The target is a DUF5666 domain-containing protein from Flavilitoribacter nigricans, and the binder is a nanobody. The site is a mixed surface. Strands offer exposed backbone and a few greasy side chains, while the loops around them carry both acids and bases. A binder therefore has to bury hydrophobic groups in some places, satisfy polar groups in others and keep its charges matched to their neighbors. Both the structures and the verdicts on binding described here come from a structure prediction model; no assay has tested them.

Target sequence: MSMTRLLAALGLFMLTLNACSAPEKAPDHFIKGTVEGIQNGKDGYTAKIKTEDNETYFVTVSTANLSDPTQYKAVEIGSVIEVQGDEWTMGEDKQITVRQMK

Starting design: QVQLVESGGGLVQAGGSLRLSCAASGYSISIADMGWFRQAPGKEREGVAAMLAGGSFILYADSVKGRFTISRDKGKNTVYLQMDSLKPEDTATYYCAAQERYSTRSSWRHWGQGTQVTVSS

In silico complex, binder last:
Amino acid sequence: MSMTRLLAALGLFMLTLNACSAPEKAPDHFIKGTVEGIQNGKDGYTAKIKTEDNETYFVTVSTANLSDPTQYKAVEIGSVIEVQGDEWTMGEDKQITVRQMK
Amino acid sequence: QVQLVESGGGLVQAGGSLRLSCAASGYSISIADMGWFRQAPGKEREGVAAMLAGGSFILYADSVKGRFTISRDKGKNTVYLQMDSLKPEDTATYYCAAQERYSTRSSWRHWGQGTQVTVSS
């Protein structure tokens, strides 16, 4: 019994090493920001938003990319929006392909 | 099974032009996000151009705006990157990538093998 638990403890150590390659962020991570610029497209927009922590994101909102297209909302400069989606980088710019919005 | 195959890379002098192609199979580019990424030795991979929301939105990195143009031919299921006024800083391996609408993973799940672009001064 105790030898099996010791091997499990060693396996746990190996699991902590693998946890250094931690998975992607959870889907419920929302980013809130104020819209500073908008590029409209055919089925939505890309908005430049600034967070309270002074981080800039470019968020693309489209009915084609939303998990629930009825969440789609138009925005204007000065709007505060909350979005969740797939984060990636374009050059130096942080991007979000929006999957949910409030 | 989604496959992406890049072509059109090569050696070119600064100020020159190249056109990269990405032939997609296994799904239609009309319903996916398509992007071009690049990676120089010792640097992180970066997005260069993207065609999001099935072609409704086109984005460029600031470093390539006005010089690079992403486009597509839906009939050939192919995405292009026209690269003009090339600079030595554009030297990298260029990858075509796709992200699916209903993915539960990080974006840009499908990647080509890459094509080398080398810009000599």
């Amino acid at each position: 019994m105790s030898m099996t638990r010791l091997l499990a403890a060693l396996g746990l150590f190996m699991l902590t090493l693998n946890a250094c390659s931690a998975p992607e962020k959870a889907p419920d991570h929302f980013i809130k920001g104020t819209v500073e610029g908008i590029q409209n497209g055919k089925d939505g927009y890309t908005a430049k938003i600034k967070t309270e922590d002074n981080e800039t994101y470019f968020v693309t909102v489209s009915t084609a990319n939303l998990s629930d297209p009825t969440q789609y909302k138009a925005v204007e400069i000065g709007s505060v929006i909350e979005v969740q989606g797939d984060e990636w980088t374009m050059g130096e710019d942080k991007q979000i392909t929006v999957r949910q919005m409030k | 099974q989604v496959q992406l195959v890049e072509s059109g890379g090569g050696l070119v002098q600064a100020g020159g032009s190249l056109r990269l192609s990405c032939a997609a199979s296994g799904y239609s580019i009309s319903i996916a996000d398509m992007g071009w990424f690049r990676q120089a030795p010792g640097k992180e991979r970066e997005g260069v151009a993207a065609m999001l929301a099935g072609g409704s939105f086109i984005l460029y990195a600031d470093s390539v705006k006005g010089r690079f143009t992403i486009s597509r031919d839906k009939g050939k299921n192919t995405v292009y990157l026209q690269m003009d006024s090339l600079k030595p800083e554009d030297t990298a391996t260029y990858y075509c990538a796709a992200q699916e609408r209903y993915s539960t993973r990080s974006s840009w799940r499908h990647w080509g093998q890459g094509t080398q672009v080398t810009v000599s001064s």

In the starting design, three regions of the nanobody met the target. Its framework Phe37 and its third loop's Trp108 lay against the target's Trp88. Its second loop placed Leu52 and Phe57 near the target's Thr60, with Phe57 also reaching Tyr45. The rest of the third loop ran past the target's Ala64, Asp86, Thr97 and Arg99.

## Candidate 1: positions 33 and 52

The swaps were aspartate 33 to tyrosine, in the first loop, and leucine 52 to phenylalanine, in the second. Together they were predicted to impair binding, so the working design stayed as it was. Asp33 had only brushed the target's Asn65 and Thr97, while Leu52 had rested on the target's Thr60. The model placed neither new side chain reliably. Both are bulkier than what they replaced, and crowding is a possible reason.

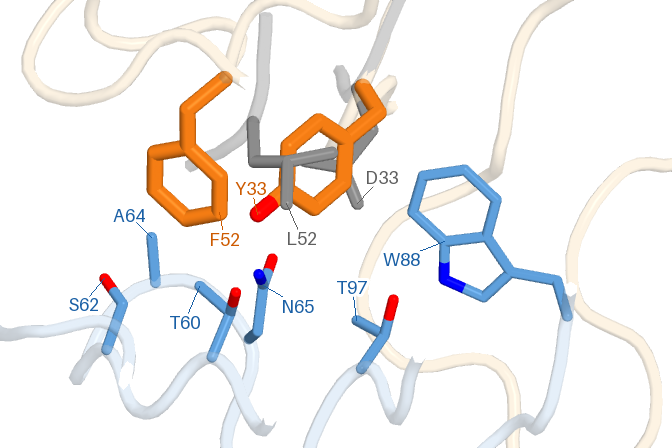
Leucine 52 to phenylalanine and aspartate 33 to tyrosine, near the target's Thr60, Asn65 and Trp88, with the old side chains gray, the new ones orange and the target's residues blue. These views use one predicted model apiece and draw its polar contacts as dashes; some don't hold up in repeat predictions, and the text doesn't count them.

## Candidate 2: positions 50 and 107

Here alanine 50 became glycine in the second loop and serine 107 became leucine in the third. The pair was predicted to impair binding, and the working design was kept. Ala50 had made light contact with the target's Trp88 and Met90, and Ser107 had sat against the target's Asp86. No dependable pose showed what replaced those contacts. Leucine cannot offer an acid the polar partner that serine can, which may have contributed.

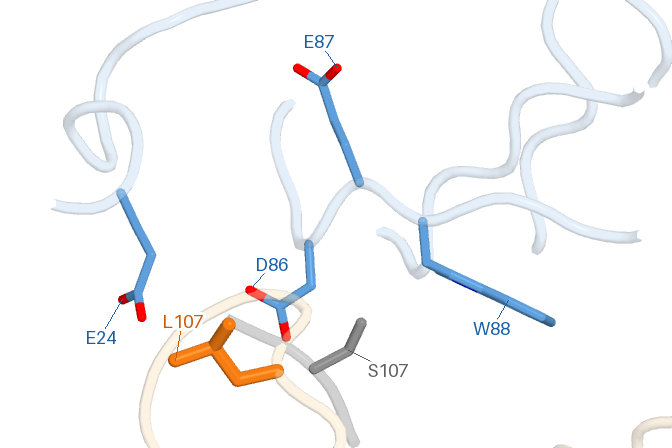
Serine 107 to leucine, near the target's Asp86 and Trp88, with the variant laid onto the earlier design's pose.

## Candidate 3: positions 53 and 101

Alanine 53 to asparagine, in the second loop, was paired with arginine 101 to leucine, in the third. No clear change in binding was predicted, and the working design was not replaced. Asn53 kept light contact with the target's Ser62 and Ala64 and added Asp43 and Gly44. Arg101 had lain on the target's Ala64 and made a hydrogen bond from its backbone to the target's Arg99; Leu101 only grazed Ala64 and Asn65. The whole pose also shifted, so the contacts do not show whether one swap offset the other.

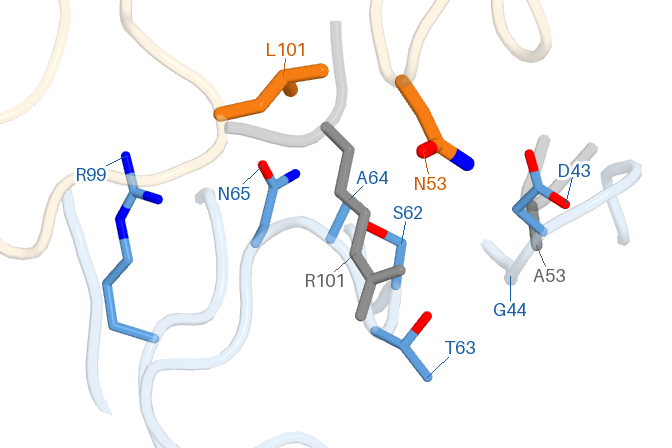
Arginine 101 to leucine and alanine 53 to asparagine, near the target's Asp43, Ala64, Asn65 and Arg99.

## Candidate 4: positions 52 and 57

Both swaps fell in the second loop: leucine 52 to serine and phenylalanine 57 to lysine. Binding was predicted to be impaired, and the working design carried on unchanged. Leu52 had covered the target's Thr60, and Phe57 had spread over Gly41, Asp43, Gly44, Tyr45 and Thr60 of the target. The model could not settle the variant's contacts. Each swap gave up a hydrophobic side chain for a polar one, a likely cost where the old residues had been lying against the surface.

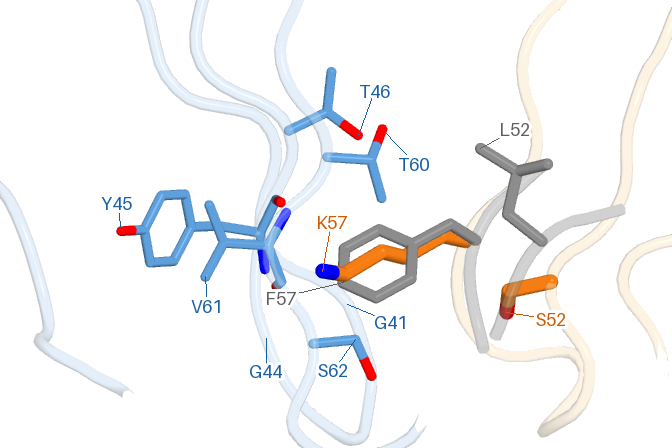
Phenylalanine 57 to lysine and leucine 52 to serine, near the target's Gly44, Tyr45 and Thr60, with the variant laid onto the earlier design's pose.

## Candidate 5: positions 101 and 105

Arginine 101 to leucine returned, now alongside arginine 105 to tyrosine, also in the third loop. This combination was predicted to improve binding and became the working design. Leu101 held the contact with the target's Ala64. Arg105 had only skimmed the target's Glu24 and Asp86, whereas Tyr105 made a backbone hydrogen bond to the target's Arg99. The pose shifted: the binder's Asp33 gained a hydrogen bond to the target's Asn65 and Leu59 met Met90, while Phe37 left Trp88 and Gly47 lost its backbone bonds to Thr89 and Gly91. With so much moving at once, the gain cannot be assigned to either swap.

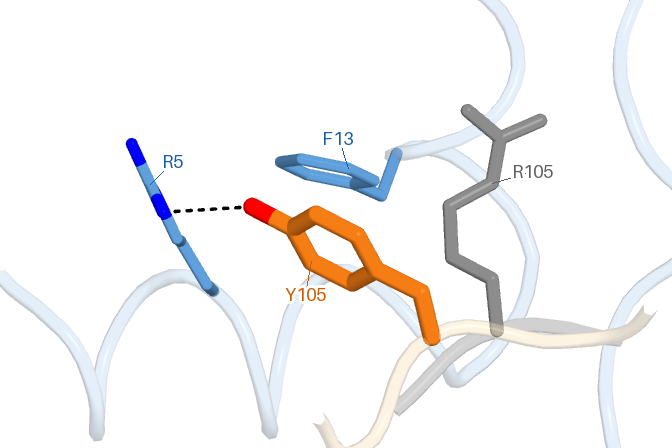
Arginine 105 to tyrosine, with the target's Arg5 and Phe13 drawn and the old binder laid onto the new pose.

## Candidate 6: positions 102 and 106

Two more third-loop residues changed, tyrosine 102 to arginine and serine 106 to arginine. The pair was predicted to improve binding by a large margin, and it became the working design. Arg102 kept what Tyr102 had: a backbone-to-backbone hydrogen bond with the target's Ala64 and contact with Ala64 and Pro69. Ser106 had used its side chain to hydrogen-bond the backbone of the target's Glu24 and Lys25. Arg106 instead lay against the target's Glu24 and Asp86, with a backbone pairing to Glu24. A positive charge beside two acids is a plausible source of some of the gain, though the swaps were not separated.

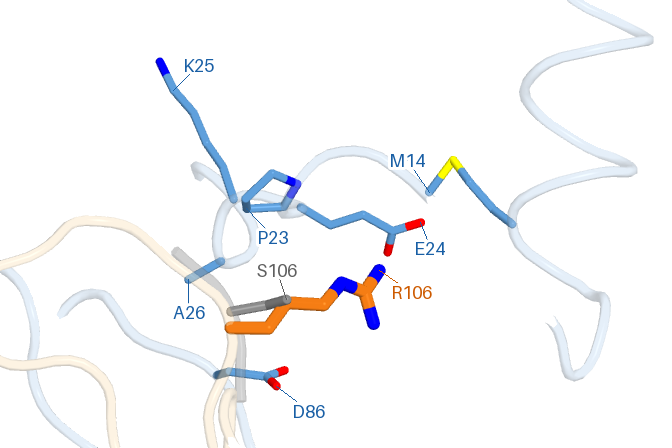
Serine 106 to arginine, near the target's Glu24, Lys25 and Asp86.

## Candidate 7: positions 99 and 103

In the third loop, glutamine 99 became methionine and serine 103 became threonine. Binding was predicted to be greatly impaired, so the working design stood. Gln99 had hydrogen-bonded the target's Thr97; Met99 only touched it lightly, along with Asp86 and Arg99. Ser103 had hydrogen-bonded the target's Arg99, and Thr103 held no lasting contact with the target. Methionine's side chain cannot replace glutamine's hydrogen bond, which probably accounts for part of the loss.

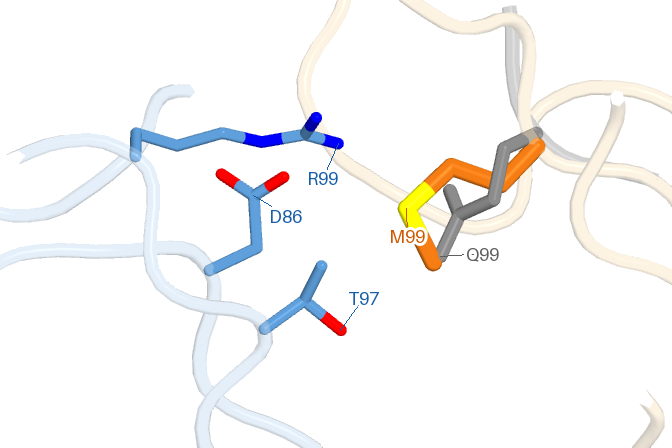
Glutamine 99 to methionine, near the target's Asp86, Thr97 and Arg99, with the old binder laid onto the new pose.

## Candidate 8: positions 59 and 108

Leucine 59 to glutamine, in the second loop, came with tryptophan 108 to tyrosine, in the third. The prediction was a large impairment of binding, and the swaps were dropped. Leu59 had pressed on the target's Met90, and Trp108 on the target's Trp88. The variant's own contacts could not be read with confidence. Both swaps made a greasy contact point more polar, which may explain the direction of the result.

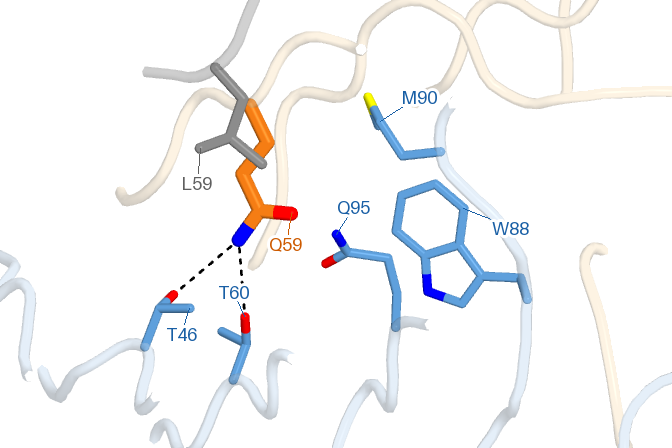
Leucine 59 to glutamine, near the target's Thr46, Trp88 and Met90.

## Candidate 9: positions 102 and 106

Arginine 102 went to tyrosine, the residue found there in the starting design, and arginine 106 went to lysine. The two together were predicted to impair binding severely, and the working design kept both arginines. Tyr102 retained the backbone pairing with the target's Ala64 but lost Pro69. Lys106 still reached the target's Asp86 but lost Glu24, including the backbone pairing. Since lysine is also positively charged, charge alone does not appear to be enough at 106, although the change at 102 clouds that reading.

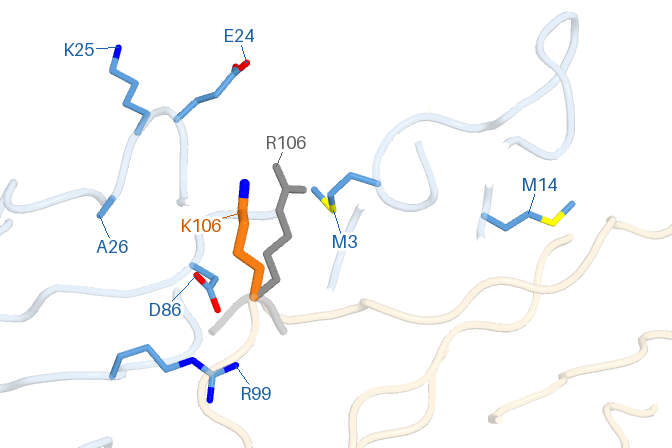
Arginine 106 to lysine, near the target's Glu24, Lys25 and Asp86.

## Candidate 10: positions 104 and 107

The third-loop swaps were threonine 104 to aspartate and serine 107 to tyrosine. They were predicted to impair binding, and the working design was retained. Thr104 had a backbone-to-backbone hydrogen bond with the target's Ala26; Asp104 lost it and merely skirted Arg99. Tyr107 still lay near the target's Asp86 and Trp88 and hydrogen-bonded Thr97, but Ser107's hydrogen bonds to Asp86 were gone. Those lost bonds are the likeliest reason, with no way to apportion the blame.

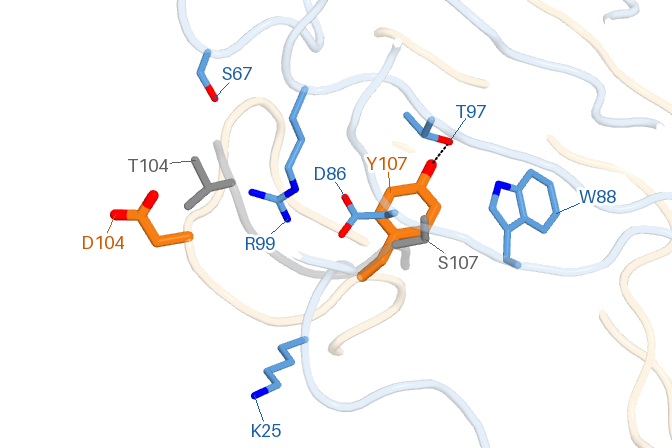
Serine 107 to tyrosine and threonine 104 to aspartate, near the target's Lys25, Asp86, Thr97 and Arg99.

## Candidate 11: positions 53 and 57

In the second loop, alanine 53 became glycine and phenylalanine 57 became isoleucine. Binding was predicted to improve, and this became the working design. Ala53 had made only light contact, while Gly53 formed a backbone hydrogen bond to the target's Asn65. Ile57 gave up Phe57's reach to the target's Gln39, Asn40 and Gly41, kept Gly44 and Tyr45, and added Thr60. Elsewhere, the binder's Gly47 regained its backbone pairings with Thr89 and Gly91, but Arg102 lost its own with Ala64. Contacts were both won and lost, so they do not single out a cause.

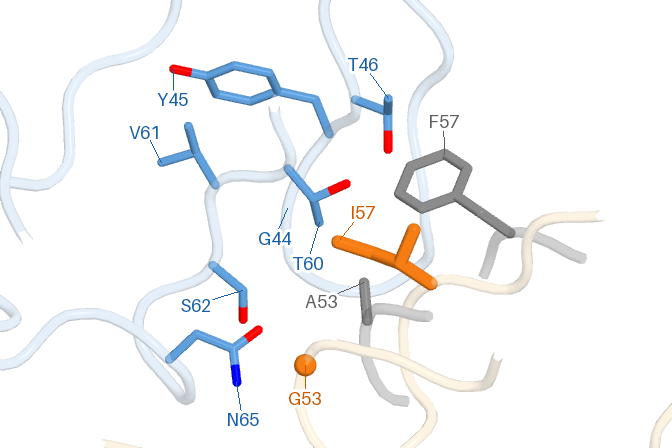
Phenylalanine 57 to isoleucine and alanine 53 to glycine, near the target's Gly44, Tyr45, Thr60 and Asn65.

## Candidate 12: positions 53 and 59

Glycine 53 to arginine and leucine 59 to phenylalanine were both second-loop swaps. A large impairment of binding was predicted, and the working design stayed in place. Gly53 had supplied the backbone hydrogen bond to the target's Asn65, and Leu59 had nestled against Thr46 and Met90. The model offered no trustworthy view of the replacements. Both are larger, so a shortage of room is a reasonable guess.

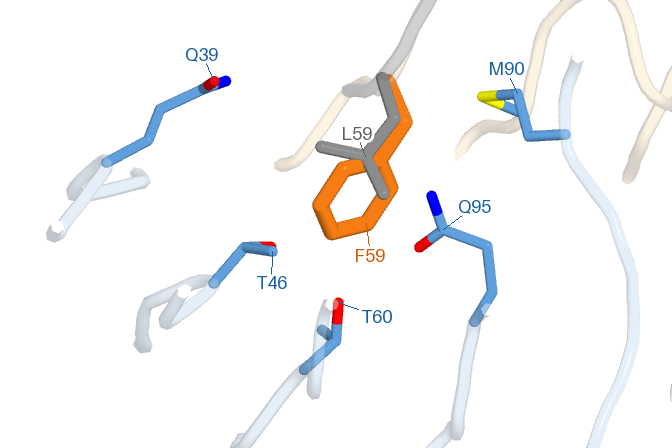
Leucine 59 to phenylalanine, near the target's Thr46 and Met90, with the variant laid onto the earlier design's pose.

## Candidate 13: positions 57 and 107

Isoleucine 57 to arginine, in the second loop, joined serine 107 to glycine, in the third. The pair was predicted to impair binding badly and was not carried forward. Ile57 had covered the target's Gly44, Tyr45 and Thr60; Ser107 had touched the target's Asp86 and bonded to it through its backbone. The new contacts remained uncertain. Charge replacing a hydrophobic side chain at 57 may have hurt, but the loss of serine 107 is an equally open explanation.

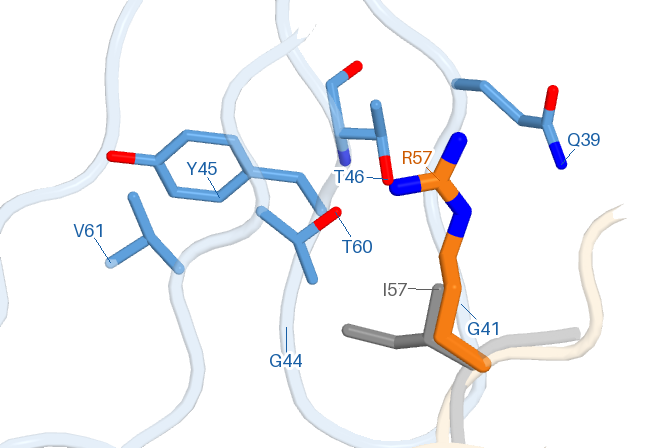
Isoleucine 57 to arginine, near the target's Gly44, Tyr45 and Thr60, with the variant laid onto the earlier design's pose.

## Candidate 14: positions 57 and 101

Isoleucine 57 to arginine appeared again, this time with leucine 101 to glutamine in the third loop. Again the prediction was a large impairment of binding, and the working design held. Arg57 found polar partners on the target: a salt bridge with Asp43 and side-chain hydrogen bonds to Thr46 and the backbone of Gly44. Gln101 touched Ala64 but lost Leu101's backbone bonds to Asn65 and Arg99. Gly53's backbone bond to Asn65 went too. The new polar contacts evidently did not make up for the losses.

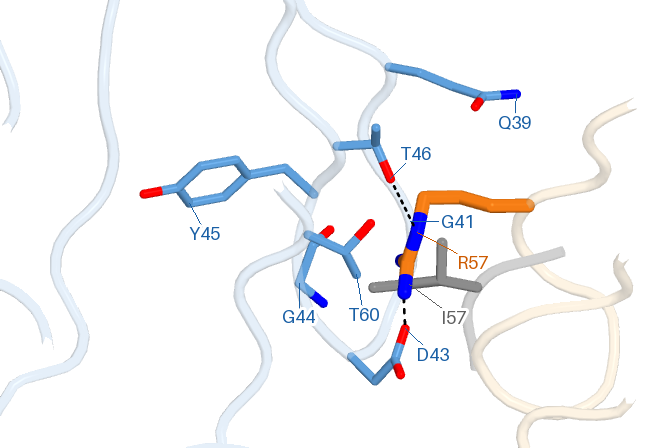
Isoleucine 57 to arginine, near the target's Asp43, Gly44, Tyr45 and Thr46.

## Candidate 15: positions 33 and 102

The first loop's aspartate 33 became asparagine and the third loop's arginine 102 became threonine. They were predicted to impair binding, leaving the working design unchanged. Asn33 preserved the hydrogen bond to the target's Asn65. Arg102 had hydrogen-bonded the backbone of the target's Thr63 and Leu66 and lain across Ala64 to Ser67; Thr102 had no stable contact there. Threonine is probably too short to do arginine's work, which makes 102 the likelier source of the loss, though not a proven one.

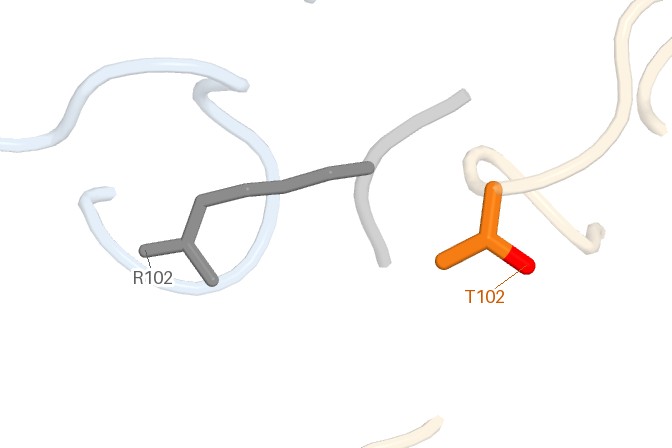
Arginine 102 to threonine, with the old binder laid onto the new pose and no target residue close enough to be drawn.

## Candidate 16: positions 57 and 100

Isoleucine 57 to leucine, in the second loop, was combined with glutamate 100 to valine, in the third. Binding was predicted to be greatly impaired, and the swaps were set aside. Leu57 kept the target's Gly44 and Tyr45 and picked up Gly41, but lost Thr60. Val100 kept Glu100's backbone hydrogen bond to the target's Arg99. Next door, Leu101 lost its backbone bonds to Asn65 and Arg99. These modest differences do not fully explain so large a predicted drop.

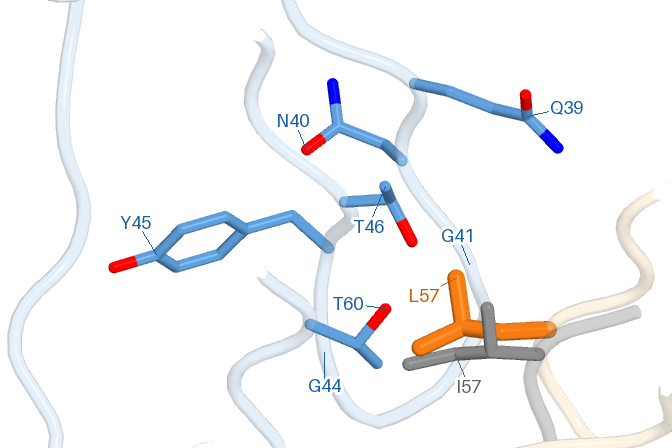
Isoleucine 57 to leucine, near the target's Gly41, Gly44, Tyr45 and Thr60.

## The design that came out ahead

The best design overall was the one from candidate 11, predicted to bind far better than the starting design. It combined Gly53, Ile57, Leu101, Arg102, Tyr105 and Arg106.

Final design: QVQLVESGGGLVQAGGSLRLSCAASGYSISIADMGWFRQAPGKEREGVAAMLGGGSIILYADSVKGRFTISRDKGKNTVYLQMDSLKPEDTATYYCAAQELRSTYRSWRHWGQGTQVTVSS

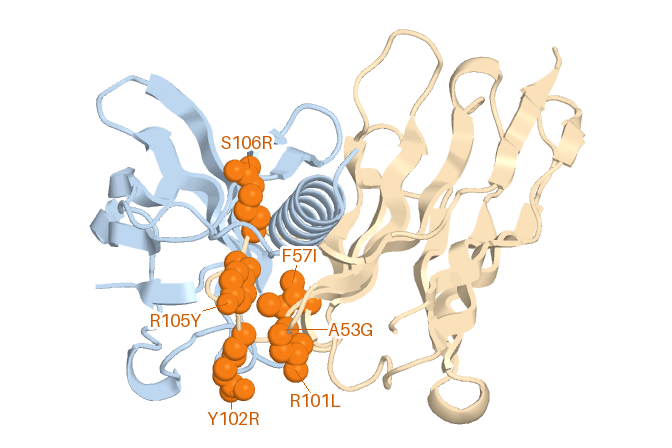
The whole final complex, with the target pale blue, the binder pale orange and the side chains that differ from the start shown as orange spheres.

## What this target wants from a binder

Every candidate changed two residues, so each lesson is what the predictions favor, not an isolated effect.

The predictions favor a compact hydrophobic patch from the second loop. Leu52 belongs by the target's Thr60 and Trp88, and Leu59 by Thr46 and Met90; polar or larger aromatic replacements at either fared worse. Position 57 favors isoleucine near Gly44, Tyr45 and Thr60. Lysine, arginine and even leucine there accompanied losses, so a salt bridge to Asp43 is not a safe trade. Position 53 favors glycine, and arginine is best avoided. Trp108 is worth keeping against the target's Trp88.

The third loop needs more polar chemistry. Arg102 suits the backbone around Thr63 to Leu66, and tyrosine or threonine in its place came with losses. Arg106 suits the acids Glu24 and Asp86, with lysine a doubtful substitute. Ser107 should stay small and polar beside Asp86: leucine, tyrosine and glycine all appeared in weaker candidates. Gln99 is favored for its hydrogen bond to Thr97. Leu101 and Tyr105 were carried forward together, and Leu101 with a different partner made no clear difference.

Finally, much of this interface runs through the binder's backbone, at Gly47, Gly53, Leu101 and Thr104 among others. Swaps that disturb the loop's path can cost contacts well away from the changed residue, so the whole pose deserves checking, not just the new side chain.